User: A binder at this site on 7-carboxy-7-deazaguanine synthase, from Bacteroidota, faces mixed chemistry: a strand whose backbone needs hydrogen-bond partners lies beside greasy side chains and polar loops. How does the starting minibinder handle that?

Target: MGCHWCDVKESWPIDAHPSESVQSLTDDALSSNANIVVVTGGEPTMHNLEPLTEVLGENNIQRHIETSGAHPLTGTWDWITFSPKKFKSPVNGFGMLASELKVIIYNRSDFQFAEEHAKTVSGNCELYLQPEWDNREKAMPLIVDYIKLNPRWKISIQAHKYINIP

Starting minibinder: SLVIRVRRNSPRVRAALAAFLDRFLDPEAARLFREGLADLPGDGSLELRFPGPDTLRFIHRDARGRVVREYEARR

The predicted pose of the binder on its target:
């Protein structure tokens, strides 16, 4: 189900007021390649993301999305992380859009799941295995062993969760 | 919900997000949104929730995931 609020058309920036809006934006863009937003959430493909990506692109902001591919992708993206889930299959052909495939590893059966999805992505797509957070002590050694034998895969770590550990 | 993680809380990112949300927010809510993002000391996120067809709720979180501002807008 789409939300008509996500269908907002391109508009002039609201705070294109006074002293800072134009000059500051220009200076910031010239000084940094790190203006990146990452769209995630529940499942972002449930929304029409075209209006958001239009505004971000007009402002030279790198547009990254992380999605299971459960619904057709909308919008224009600079980097697409495809993270398929077993409980809801991605739409057919989603893998061809992916800049990277990232598969969560809970146990050994997930490597076959990862290899099946790797067949659906382009040759340029980066391949990542990420330990399931709550089972990371058991999953990490499995991933390390797997990568030693299958070196096209790389490991992904949820760095932000390590920051939030109490 | 839709979560927008901001890698760098720059004036350009803030302006773009405010412009996008202008279609959904009255001017006071848009001002509060810009002020909330300006108060974050670094990376953060914006979570958007859609509790009804005319209602948008959004939640600003800091880099540790703690809620720093939370408000609701109507169309």
């Amino acid at each position: 189900m789409g939300c008509h609020w996500c269908d907002v058309k391109e508009s002039w920036p609201i705070d294109a007021h006074p002293s800072e809006s134009v000059q500051s934006l220009t200076d910031d863009a010239l000084s940094s390649n790190a203006n990146i937003v990452v769209v995630t959430g529940g499942e972002p493909t449930m929304h029409n993301l075209e209006p958001l990506t239009e505004v971000l692109g007009e402002n030279n902001i790198q547009r990254h999305i992380e999605t299971s591919g459960a619904h057709p992708l909308t919008g224009t993206w600079d980097w697409i992380t495809f993270s398929p889930k077993k409980f809801k299959s991605p739409v057919n052909g989603f893998g061809m859009l992916a800049s990277e495939l990232k598969v969560i590893i809970y146990n050994r059966s997930d490597f076959q799941f990862a290899e099946e999805h790797a067949k659906t992505v382009s040759g340029n797509c980066e391949l990542y295995l990420q330990p399931e957070w709550d089972n990371r002590e058991k999953a990490m050694p499995l991933i390390v062993d797997y990568i030693k034998l299958n070196p096209r895969w790389k490991i992904s770590i949820q760095a932000h969760k390590y920051i939030n550990i109490p | 919900s839709l979560v927008i993680r901001v890698r760098r809380n720059s004036p350009r990112v803030r302006a773009a997000l405010a412009a996008f949300l202008d279609r959904f927010l009255d001017p006071e809510a848009a001002r509060l949104f810009r002020e909330g993002l300006a108060d974050l000391p670094g990376d953060g996120s914006l979570e958007l929730r859609f509790p009804g067809p005319d209602t948008l709720r959004f939640i600003h979180r800091d880099a540790r995931g703690r809620v720093v501002r939370e408000y609701e807008a109507r169309r």

Advisor: The structures and binding effects described here may be plausible, but all are computed and none is measured. The binder's first strand pairs with the target's, with backbone hydrogen bonds from binder Val3 and Arg5 to target Thr40 and Val38. Its first helix lies alongside, setting binder Val13 against target Asn35 and Ile61, and binder Phe20 against target Pro51, Leu52 and Val55. Each variant is compared with the template, meaning the best design so far, and all replacements are in the binder.

User: What happens with V13W and F24W?

Advisor: This variant scores below the template. Both positions are in the first helix, where Val13 rests on target Asn35 and Ile61 and Phe24 has no lasting contact. The variant cannot be placed reliably on the target, so its contacts are unknown. Tryptophan may be too bulky for the space that valine fills, but either replacement could be responsible.

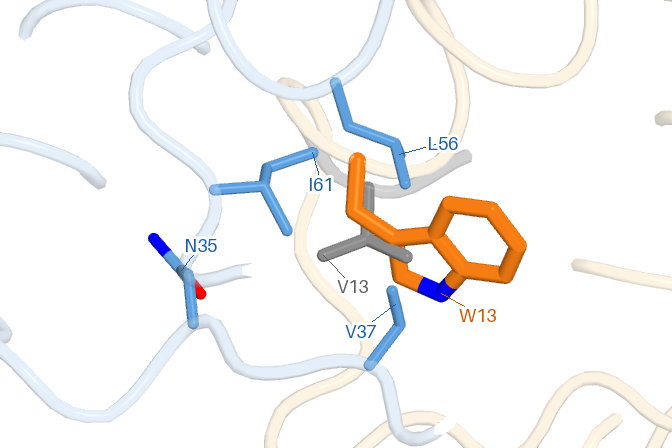
V13W is overlaid on the template's pose near target Asn35, Val37, Leu56 and Ile61, with the old side chain gray, the new one orange and the target's residues blue. The close-ups each come from a single predicted structure, whose polar contacts are dashed; a bond that most other predictions lack is treated as absent in the text.

User: And A19S with R23L, in the same helix?

Advisor: The pair scores about level with the template, which stays. Binder position 19 grazes target Val55 as either alanine or serine, and Leu23 brushes target Pro51 where arginine had no regular partner. As the binder shifts, its Arg5 gains a salt bridge to target Glu66, while its Phe20 leaves target Val55. Such gains and losses may cancel.

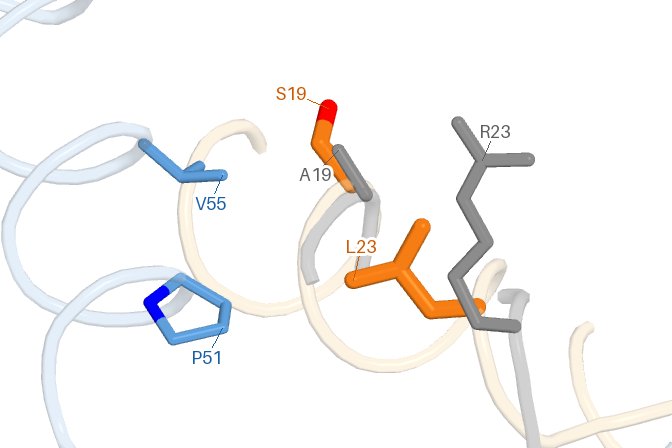
R23L and A19S are shown with target Pro51 and Val55, the old binder overlaid on the new pose.

User: How does R5Q fare?

Advisor: It also scores about the same and is not kept. In the first strand, glutamine preserves arginine's backbone hydrogen bond and packing with target Val38, and its amide adds a hydrogen bond to target Thr40. The pose moves, and binder Ile4 loses target Val37. Strand pairing uses the main chain, which may explain why either side chain serves here.

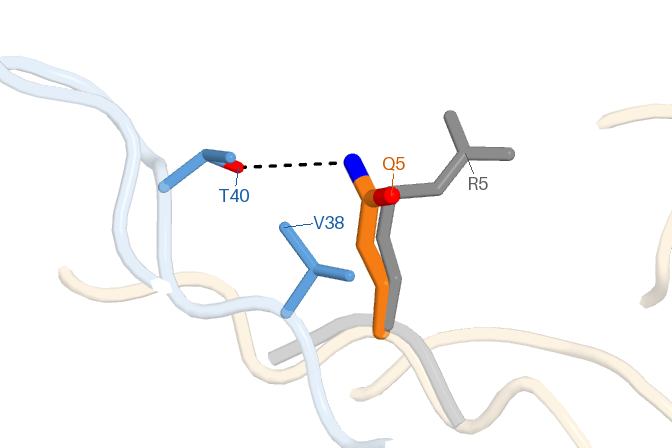
R5Q appears beside target Val38 and Thr40, with the old binder overlaid on the new pose.

User: What about P51I?

Advisor: That variant scores far above the template and replaces it. Binder position 51, in the second strand, has no persistent target contact as either residue. In the shifted pose, binder Val3 gains packing on target Thr40, while several contacts disappear, including the backbone bond from binder Arg7 to target Ile36. These changes do not explain the gain. Proline lacks a backbone NH and fits strands poorly, whereas isoleucine favors them, so the benefit may lie in the binder's own fold.

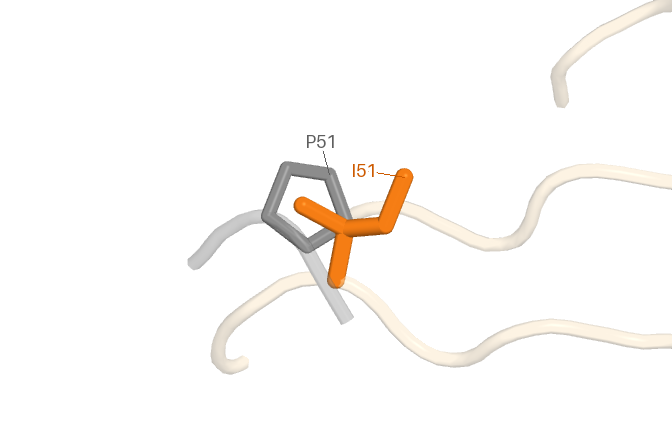
P51I is shown with the old binder overlaid on the new pose and no target residue near enough to draw.

User: What do R7P and V13I do together?

Advisor: They score above the template, and both are carried forward. In the loop after the first strand, Arg7 has no steady partner by this stage, whereas Pro7 lies against target Val38. In the helix, Ile13 keeps valine's contact with target Asn35 and also reaches target Val37 and Ile61. A slightly longer nonpolar side chain plausibly fills that patch better, and proline may stiffen the loop, but their contributions cannot be separated.

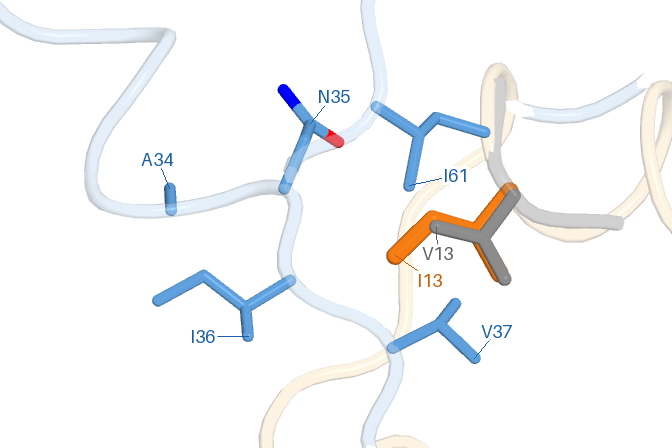
V13I is shown among target Ala34, Asn35, Ile36, Val37 and Ile61.

User: How about A15R with G65N?

Advisor: This combination scores far below the template. Binder position 15, in the first helix, engages the target neither before nor after, and loop residue 65 loses a faint contact with target Asn164. The binder moves, breaking the salt bridge from its Arg23 to target Glu58 and lifting its Pro7 and Phe24 off target Val38 and Pro51. The cost therefore seems indirect, and new contacts elsewhere apparently do not repay it.

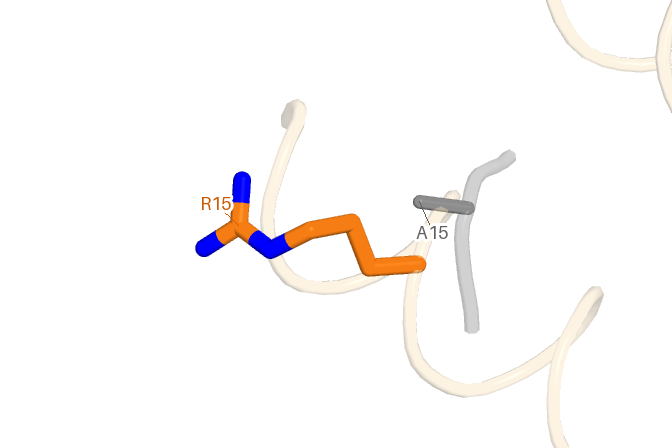
A15R is shown with no target residue close enough to draw.

User: And R5Q combined with R69Q?

Advisor: The variant scores far below the template. Beforehand, binder Arg5 pairs through its backbone with target Val38, and Arg69, in the fourth strand, has no stable contact. Afterward, no dependable pose emerges. Since R5Q alone made little difference, suspicion falls on R69Q or on removing both positive charges, although that earlier comparison used a different template.

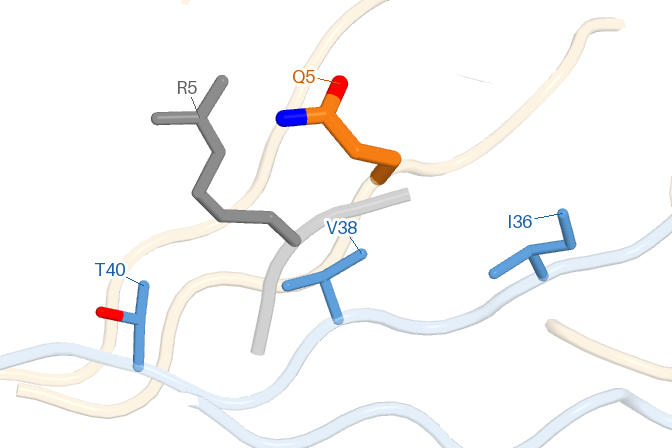
R5Q is shown near target Ile36, Val38 and Thr40.

User: What comes of R8S and I13R?

Advisor: Together they score far below the template. Binder Arg8, in a loop, only skims target Ala34, but Ile13 nestles against target Asn35, Val37 and Ile61. The variant's placement is too uncertain to assign contacts. Pushing a long, charged arginine into that largely nonpolar patch is a likely penalty, though R8S may contribute.

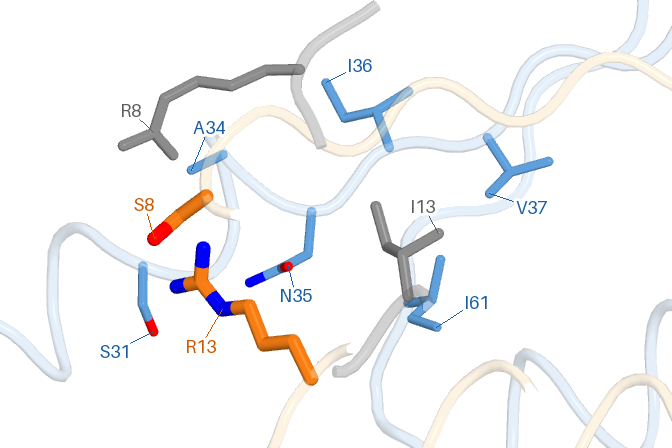
I13R and R8S are overlaid on the template's pose near target Ala34, Asn35, Val37 and Ile61.

User: What about L40P with G65N?

Advisor: This pair scores above the template and becomes the new one. Both positions are in binder loops. Residue 40 has no regular target contact in either form, and Asn65 again gives up glycine's light touch on target Asn164. Elsewhere, Leu32 in the binder's second helix gains packing against target Trp5. Proline might favor a helpful loop shape, but neither replacement is tested alone. G65N is evidently tolerable here, which hints that A15R was the trouble in its earlier pairing.

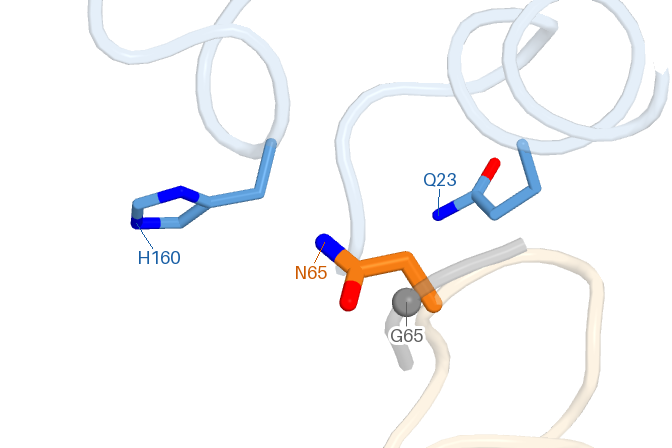
G65N appears with target Gln23 and His160, the old binder overlaid on the new pose.

User: How does V68N compare?

Advisor: It scores far below the template. Val68, in the binder's fourth strand, lies against target Ile14, and asparagine loses that contact. The pose also shifts, separating binder Asp26 and Glu28 from target Trp5. This single replacement accounts for the drop, probably because polar asparagine is both a poorer partner for isoleucine and a poorer strand former than valine.

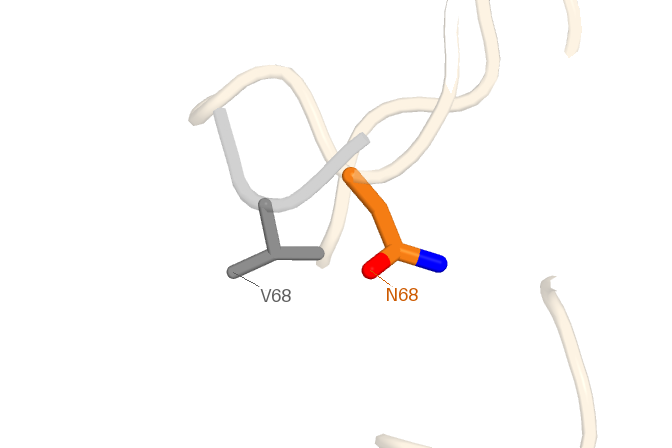
V68N is shown with the old binder overlaid on the new pose and no target residue within drawing range.

User: And L2F with D54Y?

Advisor: That variant scores below the template. At the start of the binder's first strand, Phe2 meets the same target residues as leucine: Pro44, His47 and Leu49. In a binder loop, Tyr54 loses aspartate's marginal contact with target Trp5. The larger rings gain no new partners, but the contacts do not reveal which replacement does the harm.

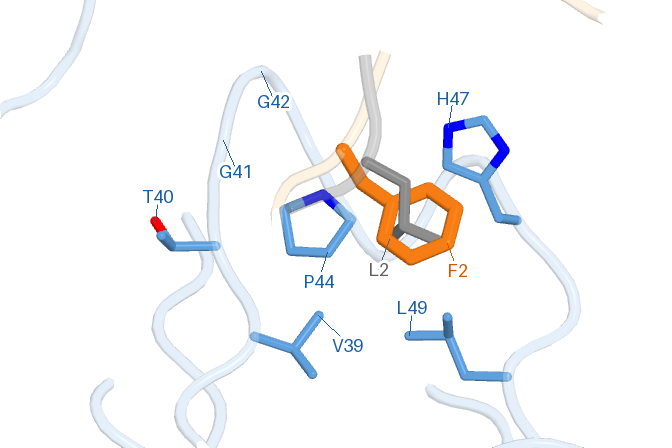
L2F is shown with nearby target residues including Val39, Pro44, His47 and Leu49.

User: What is the effect of D26S and A63H?

Advisor: They score below the template. Both sit in binder loops. Asp26 hydrogen-bonds to target Trp5 and the shorter serine does not, while His63 gains only a glancing contact with target Ile163. The binder shifts, and its Glu28 and Ala29 also leave Trp5. Aspartate may help hold this segment against the tryptophan, though A63H could share the blame.

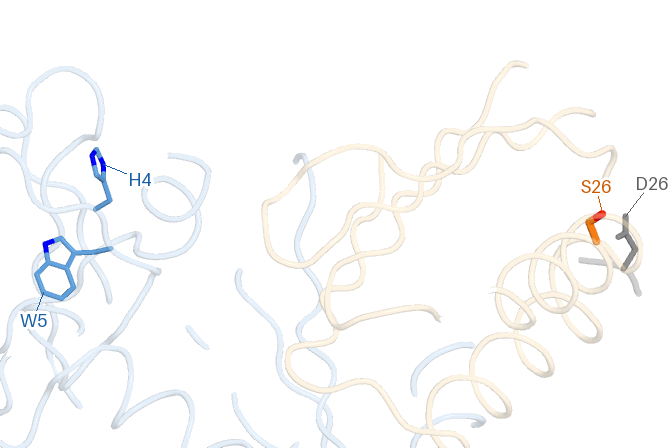
D26S is shown beside target His4 and Trp5.

User: How do L32Y and Y71E turn out?

Advisor: The result scores far below the template. Binder Leu32 covers target Trp5, and Tyr71, in the fourth strand, leans on target Glu10. Neither new residue keeps its contact, and binder Asp26 and Glu28 lose Trp5 as the pose changes. Tyrosine may crowd the tryptophan, and glutamate may be repelled by target Glu10. Either or both could explain the fall.

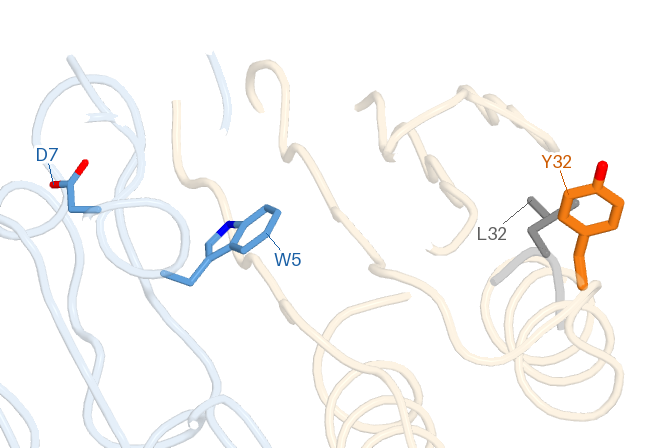
L32Y is shown near target Trp5 and Asp7.

User: What about V67F and E72D?

Advisor: This variant, too, scores far below the template. Binder Val67, in a loop, just reaches target Ile14, and Glu72, in the fourth strand, skirts target Asp7, Val8 and Lys9. Both lose these slight contacts. The wider shift may matter more, as binder Pro7 leaves target Val38, and binder Asp26 and Glu28 leave target Trp5. A bulky ring or aspartate's weak preference for strands could disturb the binder's shape.

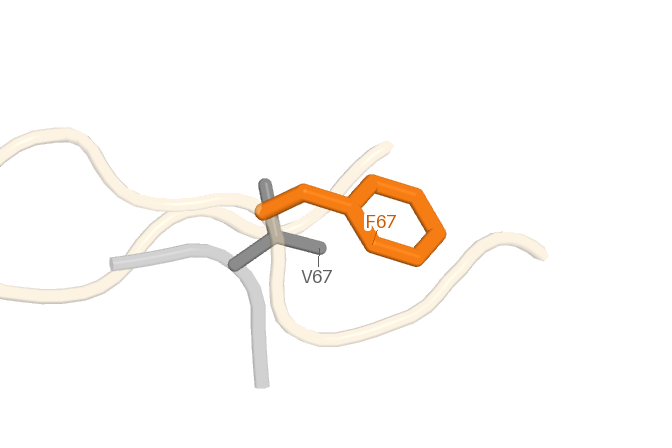
V67F is shown with the old binder overlaid on the new pose and no target residue near enough to include.

User: And L2A with N65H?

Advisor: The pair scores below the template. Binder Ala2 still touches target Pro44 and His47, and adds a backbone hydrogen bond to the latter, but lacks leucine's reach to target Leu49. Binder His65 grazes target Asn164, where asparagine had no steady contact. The shifted pose gains some contacts but loses the backbone bond between binder Arg5 and target Val38. A smaller anchor may let the strand slip, although L2A is not tested alone.

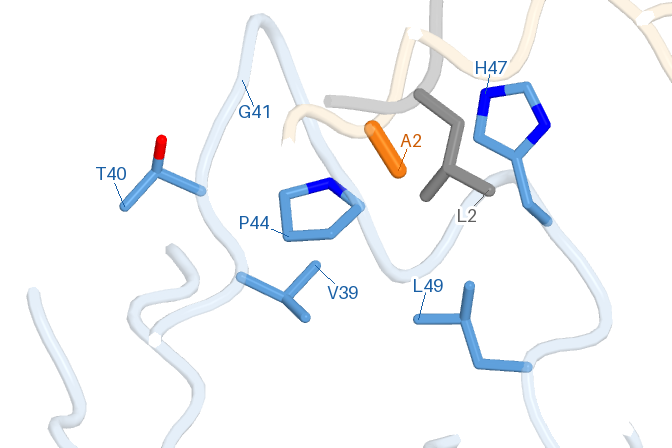
L2A is shown with nearby target residues including Pro44, His47 and Leu49.

User: Which design is best overall?

Advisor: The template carrying R7P, V13I, L40P, P51I and G65N. It scores far above the starting design, and its interface is predicted with confidence.

Final minibinder: SLVIRVPRNSPRIRAALAAFLDRFLDPEAARLFREGLADPPGDGSLELRFIGPDTLRFIHRDARNRVVREYEARR

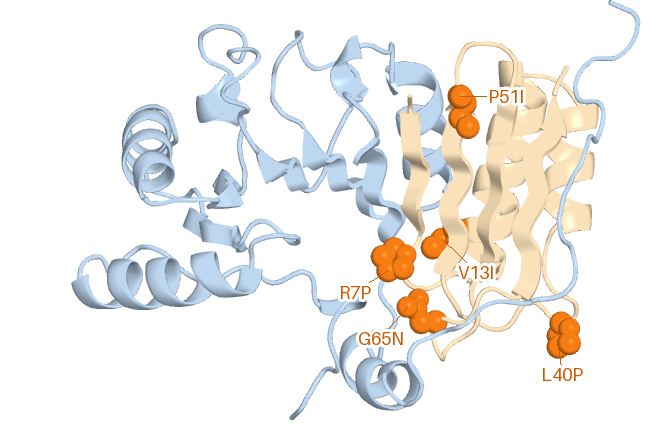
The final complex has the target in pale blue and the binder in pale orange, with side chains that differ from the start as orange spheres.

User: What does this target want from a binder?

Advisor: The predictions favor backbone pairing from binder Ser1, Val3 and Arg5 to target Gly42, Thr40 and Val38, flanked by nonpolar side chains of moderate size. Leucine suits binder position 2, against target Pro44, His47 and Leu49, and isoleucine suits position 13, against target Asn35, Val37 and Ile61, though both preferences come from paired replacements. The binder's aromatic Phe20 and Phe24 cover the target helix around Pro51 and Val55, and its Arg23 pairs with target Glu58.

They also favor a second patch around target Trp5, with a hydrogen bond from binder Asp26 and packing from binder Glu28, Ala29, Leu32 and Leu56. Binder Tyr71 meets target Glu10, and nonpolar Val68 meets target Ile14. Away from the interface, the binder does much better with isoleucine than proline at strand position 51.

The predictions argue against asparagine at binder position 68. Less certainly, they disfavor bulky or charged residues at 13, phenylalanine or alanine at 2, an acid facing target Glu10, and changes that pull the binder away from target Trp5.